Q: What is the starting design, and how does it sit on its target?

A: It is a nanobody against a DUF4440 domain-containing protein from Gracilibacillus. All structures and binding outcomes here are computed predictions, not measurements.

Q: Here is the target sequence: MNENVKAHLQQLEESHLQSEVKSSSKKLAQILANDFQEIGSSGILINKAMCLEGGVDLDEMSLHNYQVEQLAPDVVLATYYVMNHSKERNTLRSSIWKYIDGRWQLSFHQGTITNLSLEEIKKSLVRPIRNVATSEITEIKASR

And the starting nanobody: EVQLVESGGGLVQAGGSLRLSCVASGIDISKVNMAWYRQPPGNERDWVATIFLELIRYADSVKGRFTVSRDNAKNTLYLQMNSLEPEDTATYYCWDQLGDIWGQGTLVTVSS

The two are predicted to dock like this:
Amino acid sequence: MNENVKAHLQQLEESHLQSEVKSSSKKLAQILANDFQEIGSSGILINKAMCLEGGVDLDEMSLHNYQVEQLAPDVVLATYYVMNHSKERNTLRSSIWKYIDGRWQLSFHQGTITNLSLEEIKKSLVRPIRNVATSEITEIKASR
Amino acid sequence: EVQLVESGGGLVQAGGSLRLSCVASGIDISKVNMAWYRQPPGNERDWVATIFLELIRYADSVKGRFTVSRDNAKNTLYLQMNSLEPEDTATYYCWDQLGDIWGQGTLVTVSS
């Protein structure tokens, strides 16, 4: 994964969360793709128009453990953890970012309420295994 | 503080060429999505061209005529405009997507 792509998308993701808190319909409309869909933590389906018409929460949120996987040259899956300090509630998030009309746009977002801590999530990360049944796994463990 | 300053606009005959520059400070343009937009008189801003890392994209109306590039050492974004048409008359702006920062614009007038 290109680290510049990860850094750029993480900053856009953080700005997207702040835009929802601070309520800028113009900025949010620029970030969301026209086909944007969201699955809310309550199971409600949300589209771009509903996001632009929605109210503003002043919740203090922080984003952690941002991970990206490039699915195509112009499509990235992001997964991360969000702490809502105002509600003392944590969520696991997924986003699909697409490079559309010369900019990264958020095409899909889903949040799921979790009782797992950030530490527990970090411990459960699955590393890609290039050679799951061979010496590369043994070499990694033996390279002390 | 991010600042973007466009230059290179002017009056040019149809079929002619111009090169626009956008000098950036406060950001490293080699690492962010930078774009050119234009605002024709009395109209909204239209996307023209974008560069992000190895990704370069153009609006259909300018493909083959315009080339976006950057000089990382000078932290400068360029737009080379060839085969200009009267419909290209507009104020041209550079834009930093991450900060949502615009330059002041540079006017291009293409006479027939």

Numbering each chain sequentially, without an antibody scheme, which residues meet?

A: The nanobody covers a target loop containing Asp101 and Gly102, the neighbouring strand residues Tyr99, Arg103 and Trp104, and nearby helices. CDR1, CDR2 and framework Trp47 gather around Tyr99 and the loop, with CDR2 also reaching the target's helical Asn4, Val5 and His8. CDR3 lies against the target's Gln11, Leu12, Gln30, Arg103 and Trp104.

Q: Taking this as the working design, what does Trp95→Thr do?

A: The modelled interaction gets weaker. Trp95, in CDR3, rests against the target's Gln30 and Arg103, and the threonine variant has no reliable placement. A broad aromatic ring suits arginine's long side chain, and threonine is probably too short to replace it.

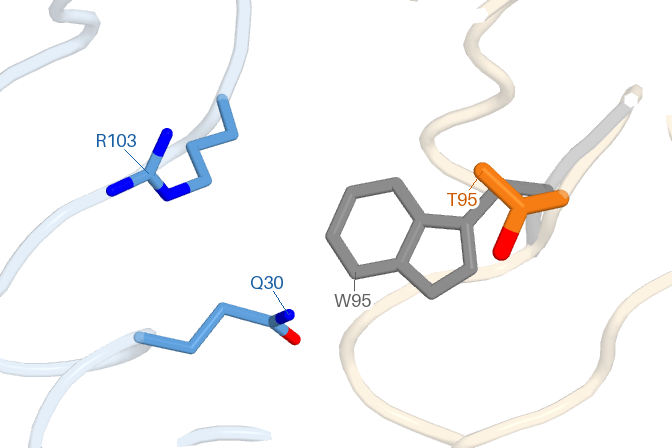
Trp95→Thr overlaid on the earlier pose, with the old side chain gray, the new one orange and the target's Gln30 and Arg103 blue. Each close-up shows one of several predicted models, with close polar atoms joined by dashes; the text goes by what most predictions agree on, which may be fewer bonds.

Q: What about Ile51→Leu in CDR2?

A: It is predicted to destabilize the complex. Ile51 only grazes the target's Tyr99, yet with leucine the binding position becomes uncertain. The contacts do not explain this; the altered branching may disturb how CDR2 is supported.

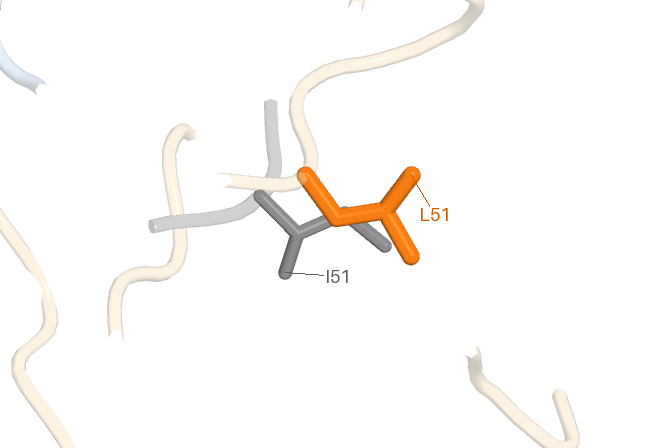
Ile51→Leu, with no target residue close enough to draw.

Q: How does Gln97→Lys fare?

A: The modelled interaction weakens. Gln97, in CDR3, touches the target's Leu12 and Arg103 and hydrogen-bonds to the backbone of Trp104. No dependable pose emerges with lysine, which lacks the amide and would likely bring a positive charge close to Arg103.

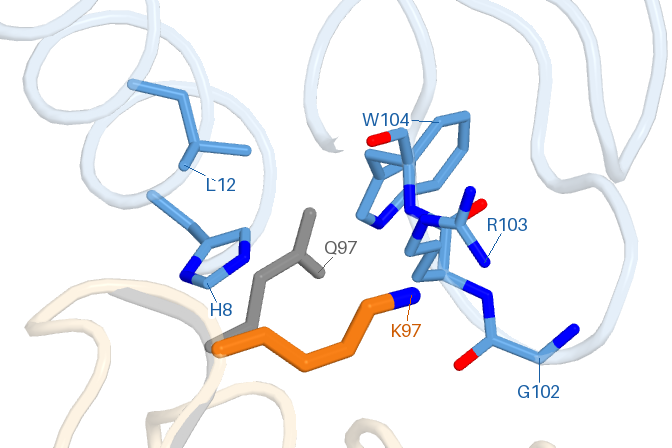
Gln97→Lys overlaid on the earlier pose, near the target's Leu12, Arg103 and Trp104.

Q: And Phe52→Lys?

A: This mutation is predicted to destabilize the complex. CDR2's Phe52 nestles among the target's Val5, His8, Tyr99 and Trp104, whereas the lysine variant has no clear docking position. A flexible, charged chain is presumably a poor substitute for a flat ring in these largely aromatic surroundings.

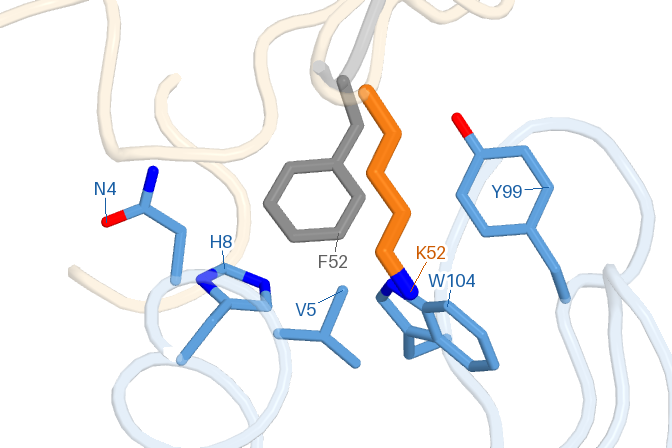
Phe52→Lys overlaid on the earlier pose, among the target's Val5, His8, Tyr99 and Trp104.

Q: What happens with Asn33→Lys?

A: The modelled interaction gets weaker. Asn33, in CDR1, lies against the target's Tyr99 and hydrogen-bonds both to it and to the Gly102 backbone. Lysine leaves the pose unresolved, probably because it overshoots partners that a short amide can bridge.

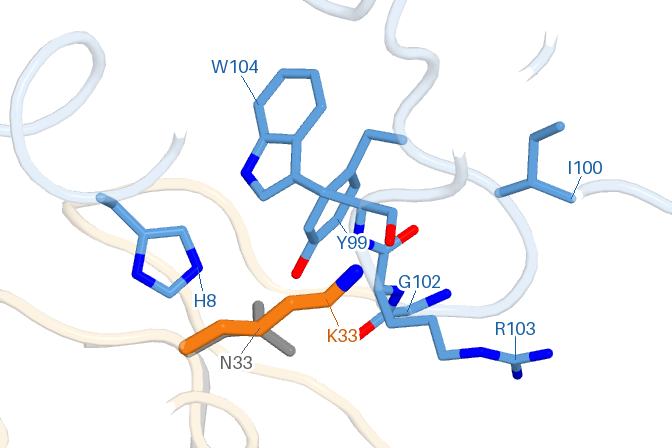
Asn33→Lys overlaid on the earlier pose, near the target's Tyr99 and Gly102.

Q: What does Thr50→His do?

A: It is predicted to destabilize the complex. Thr50, in CDR2, sits against the target's Gly102 and hydrogen-bonds to its backbone; the histidine variant cannot be placed reliably. Glycine allows a close approach, which may leave too little room for a ring.

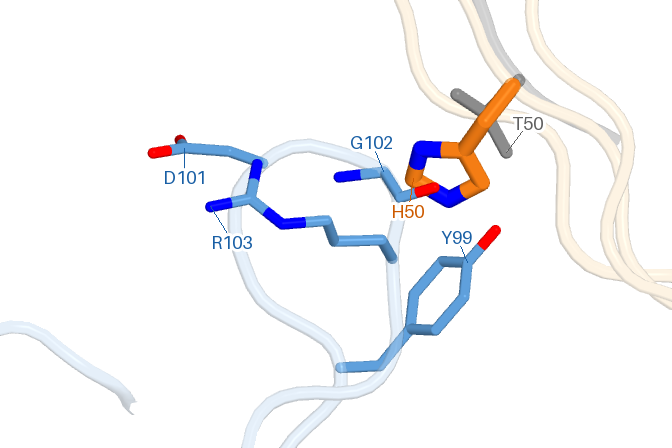
Thr50→His overlaid on the earlier pose, beside the target's Asp101, Gly102 and Arg103.

Q: How about Glu54→Asp?

A: The modelled interaction is essentially unchanged. Neither residue makes a lasting target contact from this CDR2 position, and the charge is preserved, so shortening the chain seems to matter little. The working design keeps Glu54.

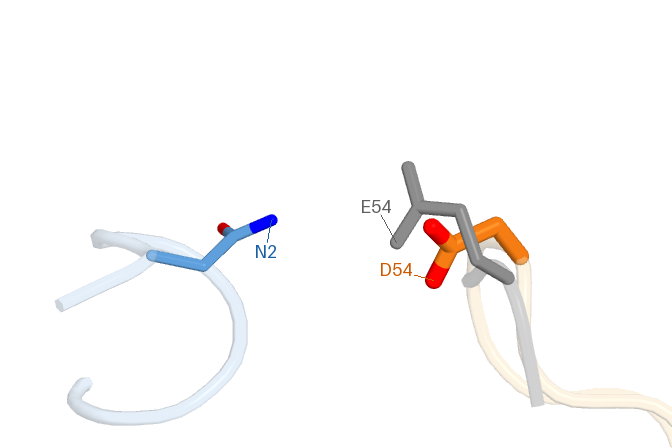
Glu54→Asp, with the target's Asn2.

Q: What follows from Thr50→Leu?

A: A weaker modelled interaction. Threonine's close fit against the target's Gly102 gives way to an uncertain pose. Leucine is bulkier and has no hydroxyl for the backbone hydrogen bond, and either could be responsible.

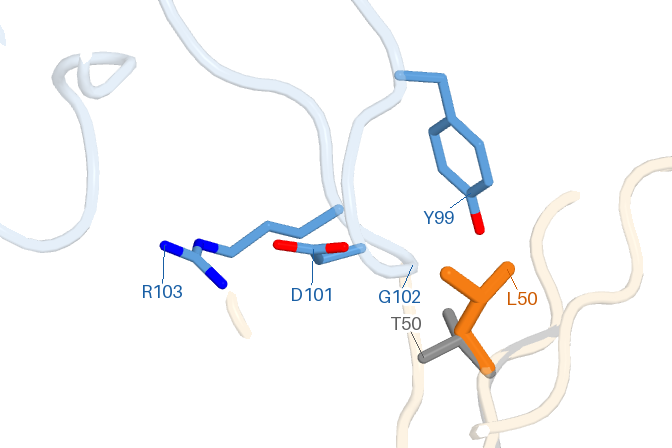
Thr50→Leu overlaid on the earlier pose, near the target's Tyr99 and Gly102.

Q: And Leu55→Met?

A: The modelled interaction gets much stronger, and Met55 joins the working design. Both side chains lean on the target's Tyr99 from CDR2, so no new partner explains the gain. Methionine is unbranched and flexible, with a polarizable sulfur, and may settle more snugly against the aromatic ring.

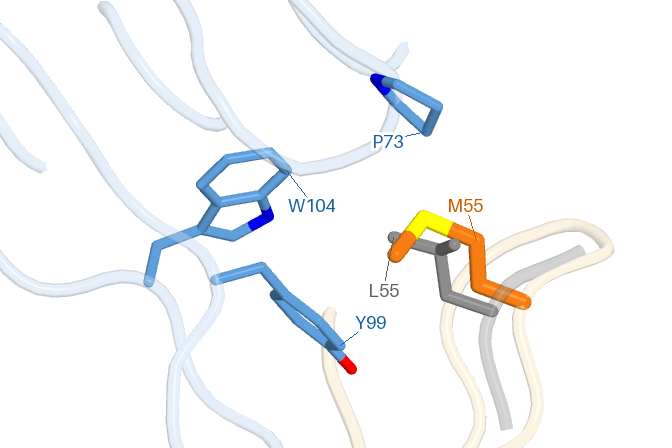
Leu55→Met, with the target's Pro73, Tyr99 and Trp104.

Q: With Met55 in place, what does Thr50→Leu do?

A: It is predicted to destabilize the complex greatly. Thr50 still touches and hydrogen-bonds to the target's Gly102, and leucine again leaves no trustworthy pose. Met55 evidently does not make up for losing that small polar residue.

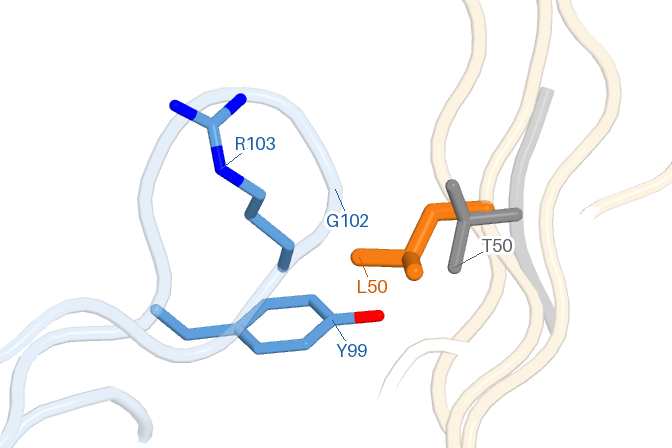
Thr50→Leu overlaid on the earlier pose, beside the target's Tyr99, Gly102 and Arg103.

Q: What about Leu53→Arg?

A: The modelled interaction becomes far weaker. Leu53, in CDR2, rests against Asn4 on a target helix, and the arginine variant finds no settled position. That modest contact hardly explains so large a loss, though arginine's length and charge may be hard to accommodate there.

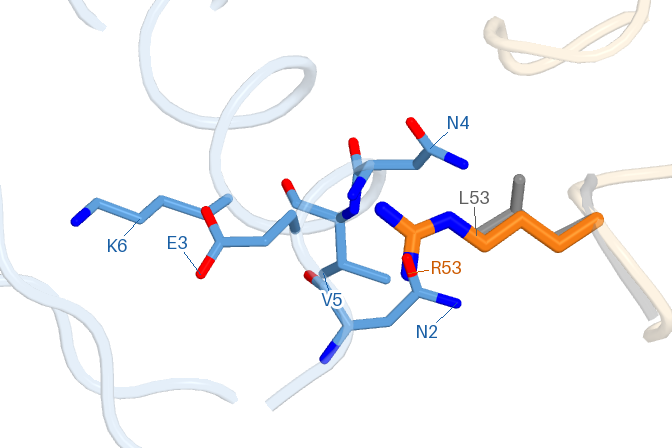
Leu53→Arg overlaid on the earlier pose, near the target's Glu3, Asn4, Val5 and Lys6.

Q: How does Leu98→Ile fare?

A: It is predicted to stabilize the complex, so the working design now carries Ile98 alongside Met55. Leucine at this CDR3 position touches the target's Gln11 and Leu12; isoleucine keeps both and also reaches His8. Branching nearer the backbone seems to match this helix face better while staying hydrophobic.

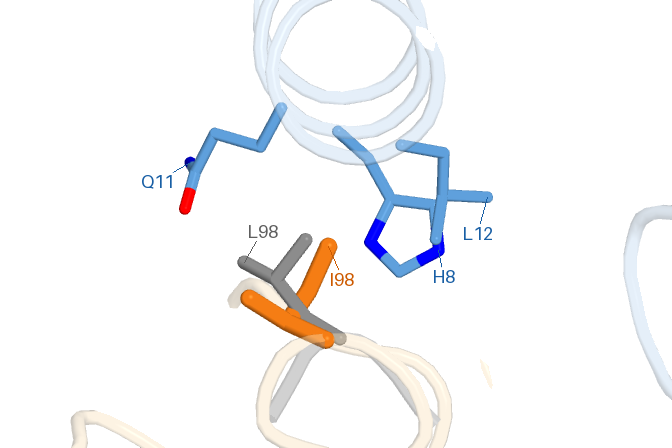
Leu98→Ile, with the target's His8, Gln11 and Leu12.

Q: What does Phe52→Tyr do?

A: The modelled interaction weakens sharply. In the working design, Phe52 contacts the target's Val5, His8 and Trp104, but with tyrosine the pose is no longer dependable. The added hydroxyl may be crowded or buried without a partner. Together with the lysine result, this suggests the site prefers a nonpolar ring of phenylalanine's size.

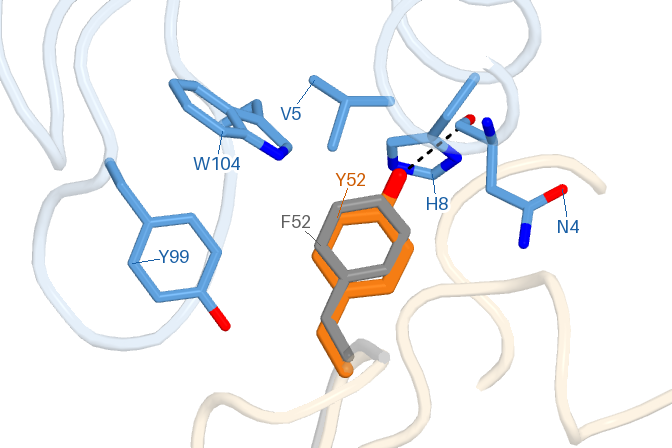
Phe52→Tyr, among the target's Val5, His8, Tyr99 and Trp104.

Q: And Thr50→Phe?

A: A large destabilization of the complex is predicted. Phenylalanine cannot supply threonine's side-chain hydrogen bond to the target's Gly102 backbone, and no reliable arrangement appears. Histidine, leucine and phenylalanine are all larger than threonine, so crowding is a plausible common cause, although size is not separated from the loss of the hydroxyl.

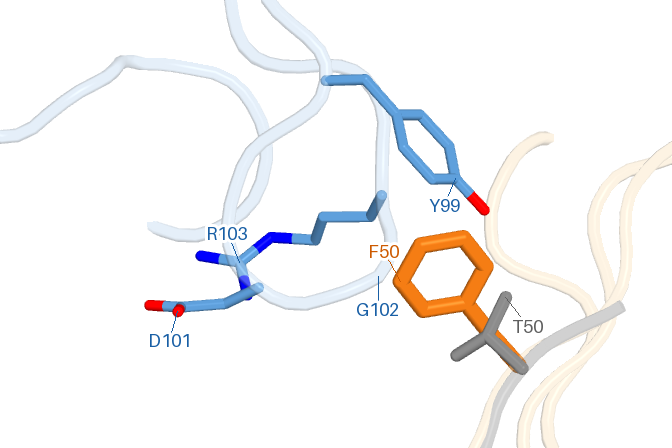
Thr50→Phe overlaid on the earlier pose, beside the target's Asp101, Gly102 and Arg103.

Q: What happens with Asp100→Glu?

A: The modelled interaction gets weaker, and Asp100 stays. This CDR3 aspartate just brushes the target's Lys27, while the longer glutamate makes fuller contact with it. Bringing opposite charges together might look helpful, so the contacts do not explain the loss.

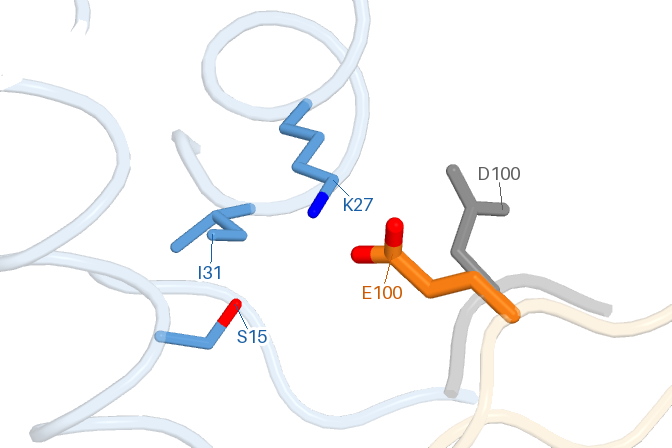
Asp100→Glu, with the target's Ser15, Lys27 and Ile31.

Q: What about Met34→Ile?

A: The modelled interaction gets stronger, and Ile34 enters the working design. Neither side chain holds a steady contact with the target from this CDR1 position, so the effect is presumably indirect. The more rigid isoleucine may firm up the segment carrying the nanobody's Asn33.

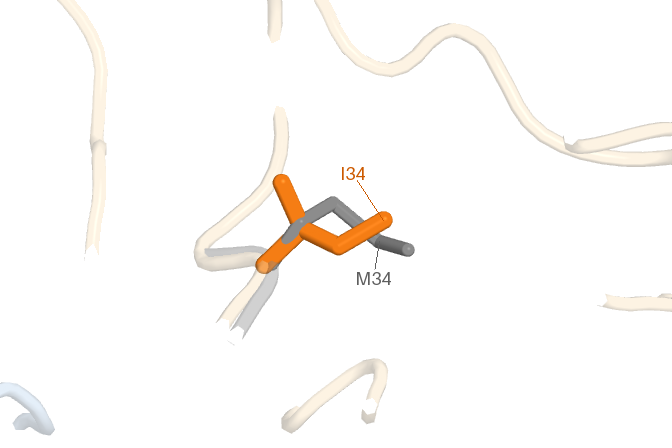
Met34→Ile, with no target residue close enough to draw.

Q: How does Gln97→His fare?

A: It is predicted to destabilize the complex severely. Glutamine fits against the target's Leu12 and Arg103 while bonding to the Trp104 backbone, and the histidine variant has no convincing pose. Histidine can form hydrogen bonds too, but like lysine it probably cannot reproduce the amide's reach and geometry.

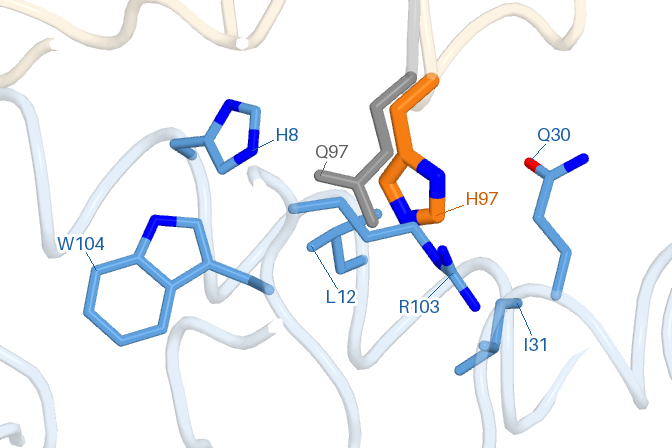
Gln97→His overlaid on the earlier pose, near the target's Leu12, Arg103 and Trp104.

Q: Which design comes out best overall?

A: The one with Met34→Ile + Leu55→Met + Leu98→Ile. Its sequence is: EVQLVESGGGLVQAGGSLRLSCVASGIDISKVNIAWYRQPPGNERDWVATIFLEMIRYADSVKGRFTVSRDNAKNTLYLQMNSLEPEDTATYYCWDQIGDIWGQGTLVTVSS

Its modelled interaction is much stronger than the starting design's, and the interface is predicted with confidence. Most original contacts persist. Ile98 adds the target's His8, and the target's Gln30 now hydrogen-bonds to the nanobody's Asp100 and no longer lies against Trp95.

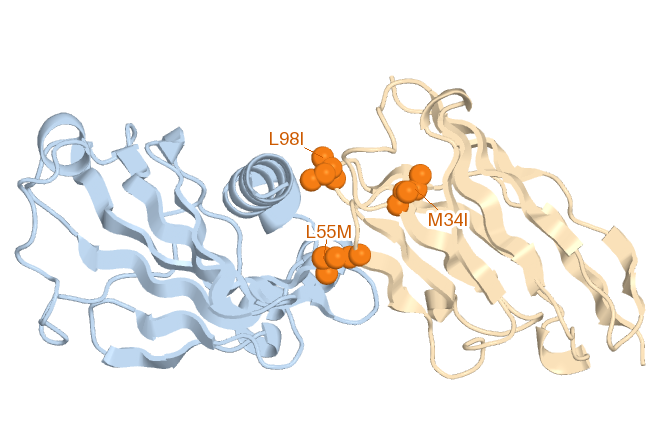
The final complex, with the target pale blue, the nanobody pale orange and the side chains that differ from the start as orange spheres.

Q: What does this target want from a binder?

A: The predictions favor compact polar groups along the target's stretch from Tyr99 to Trp104: the nanobody's Asn33 for Tyr99 and the Gly102 backbone, Thr50 for that same backbone, and Gln97 for the Trp104 backbone.

Around these, they favor closely fitted hydrophobic side chains: Phe52 among the target's Val5, His8, Tyr99 and Trp104, Leu53 against Asn4, Met55 against Tyr99, Trp95 against Arg103, and Ile98 along His8, Gln11 and Leu12. The nanobody's Trp47 and Arg57 also contact the target, but are untested. Isoleucine is preferred at nanobody positions 34 and 51, and aspartate over glutamate at 100, while 54 accepts either acid.

In the nanobody, the predictions argue against extra bulk at 50, a hydroxyl on the ring at 52, a small residue at 95, histidine at 97, and long positive side chains at 33, 52, 53 or 97. The predicted gains all come from swapping one hydrophobic side chain for another of similar size, with the hydrogen-bonding residues left intact.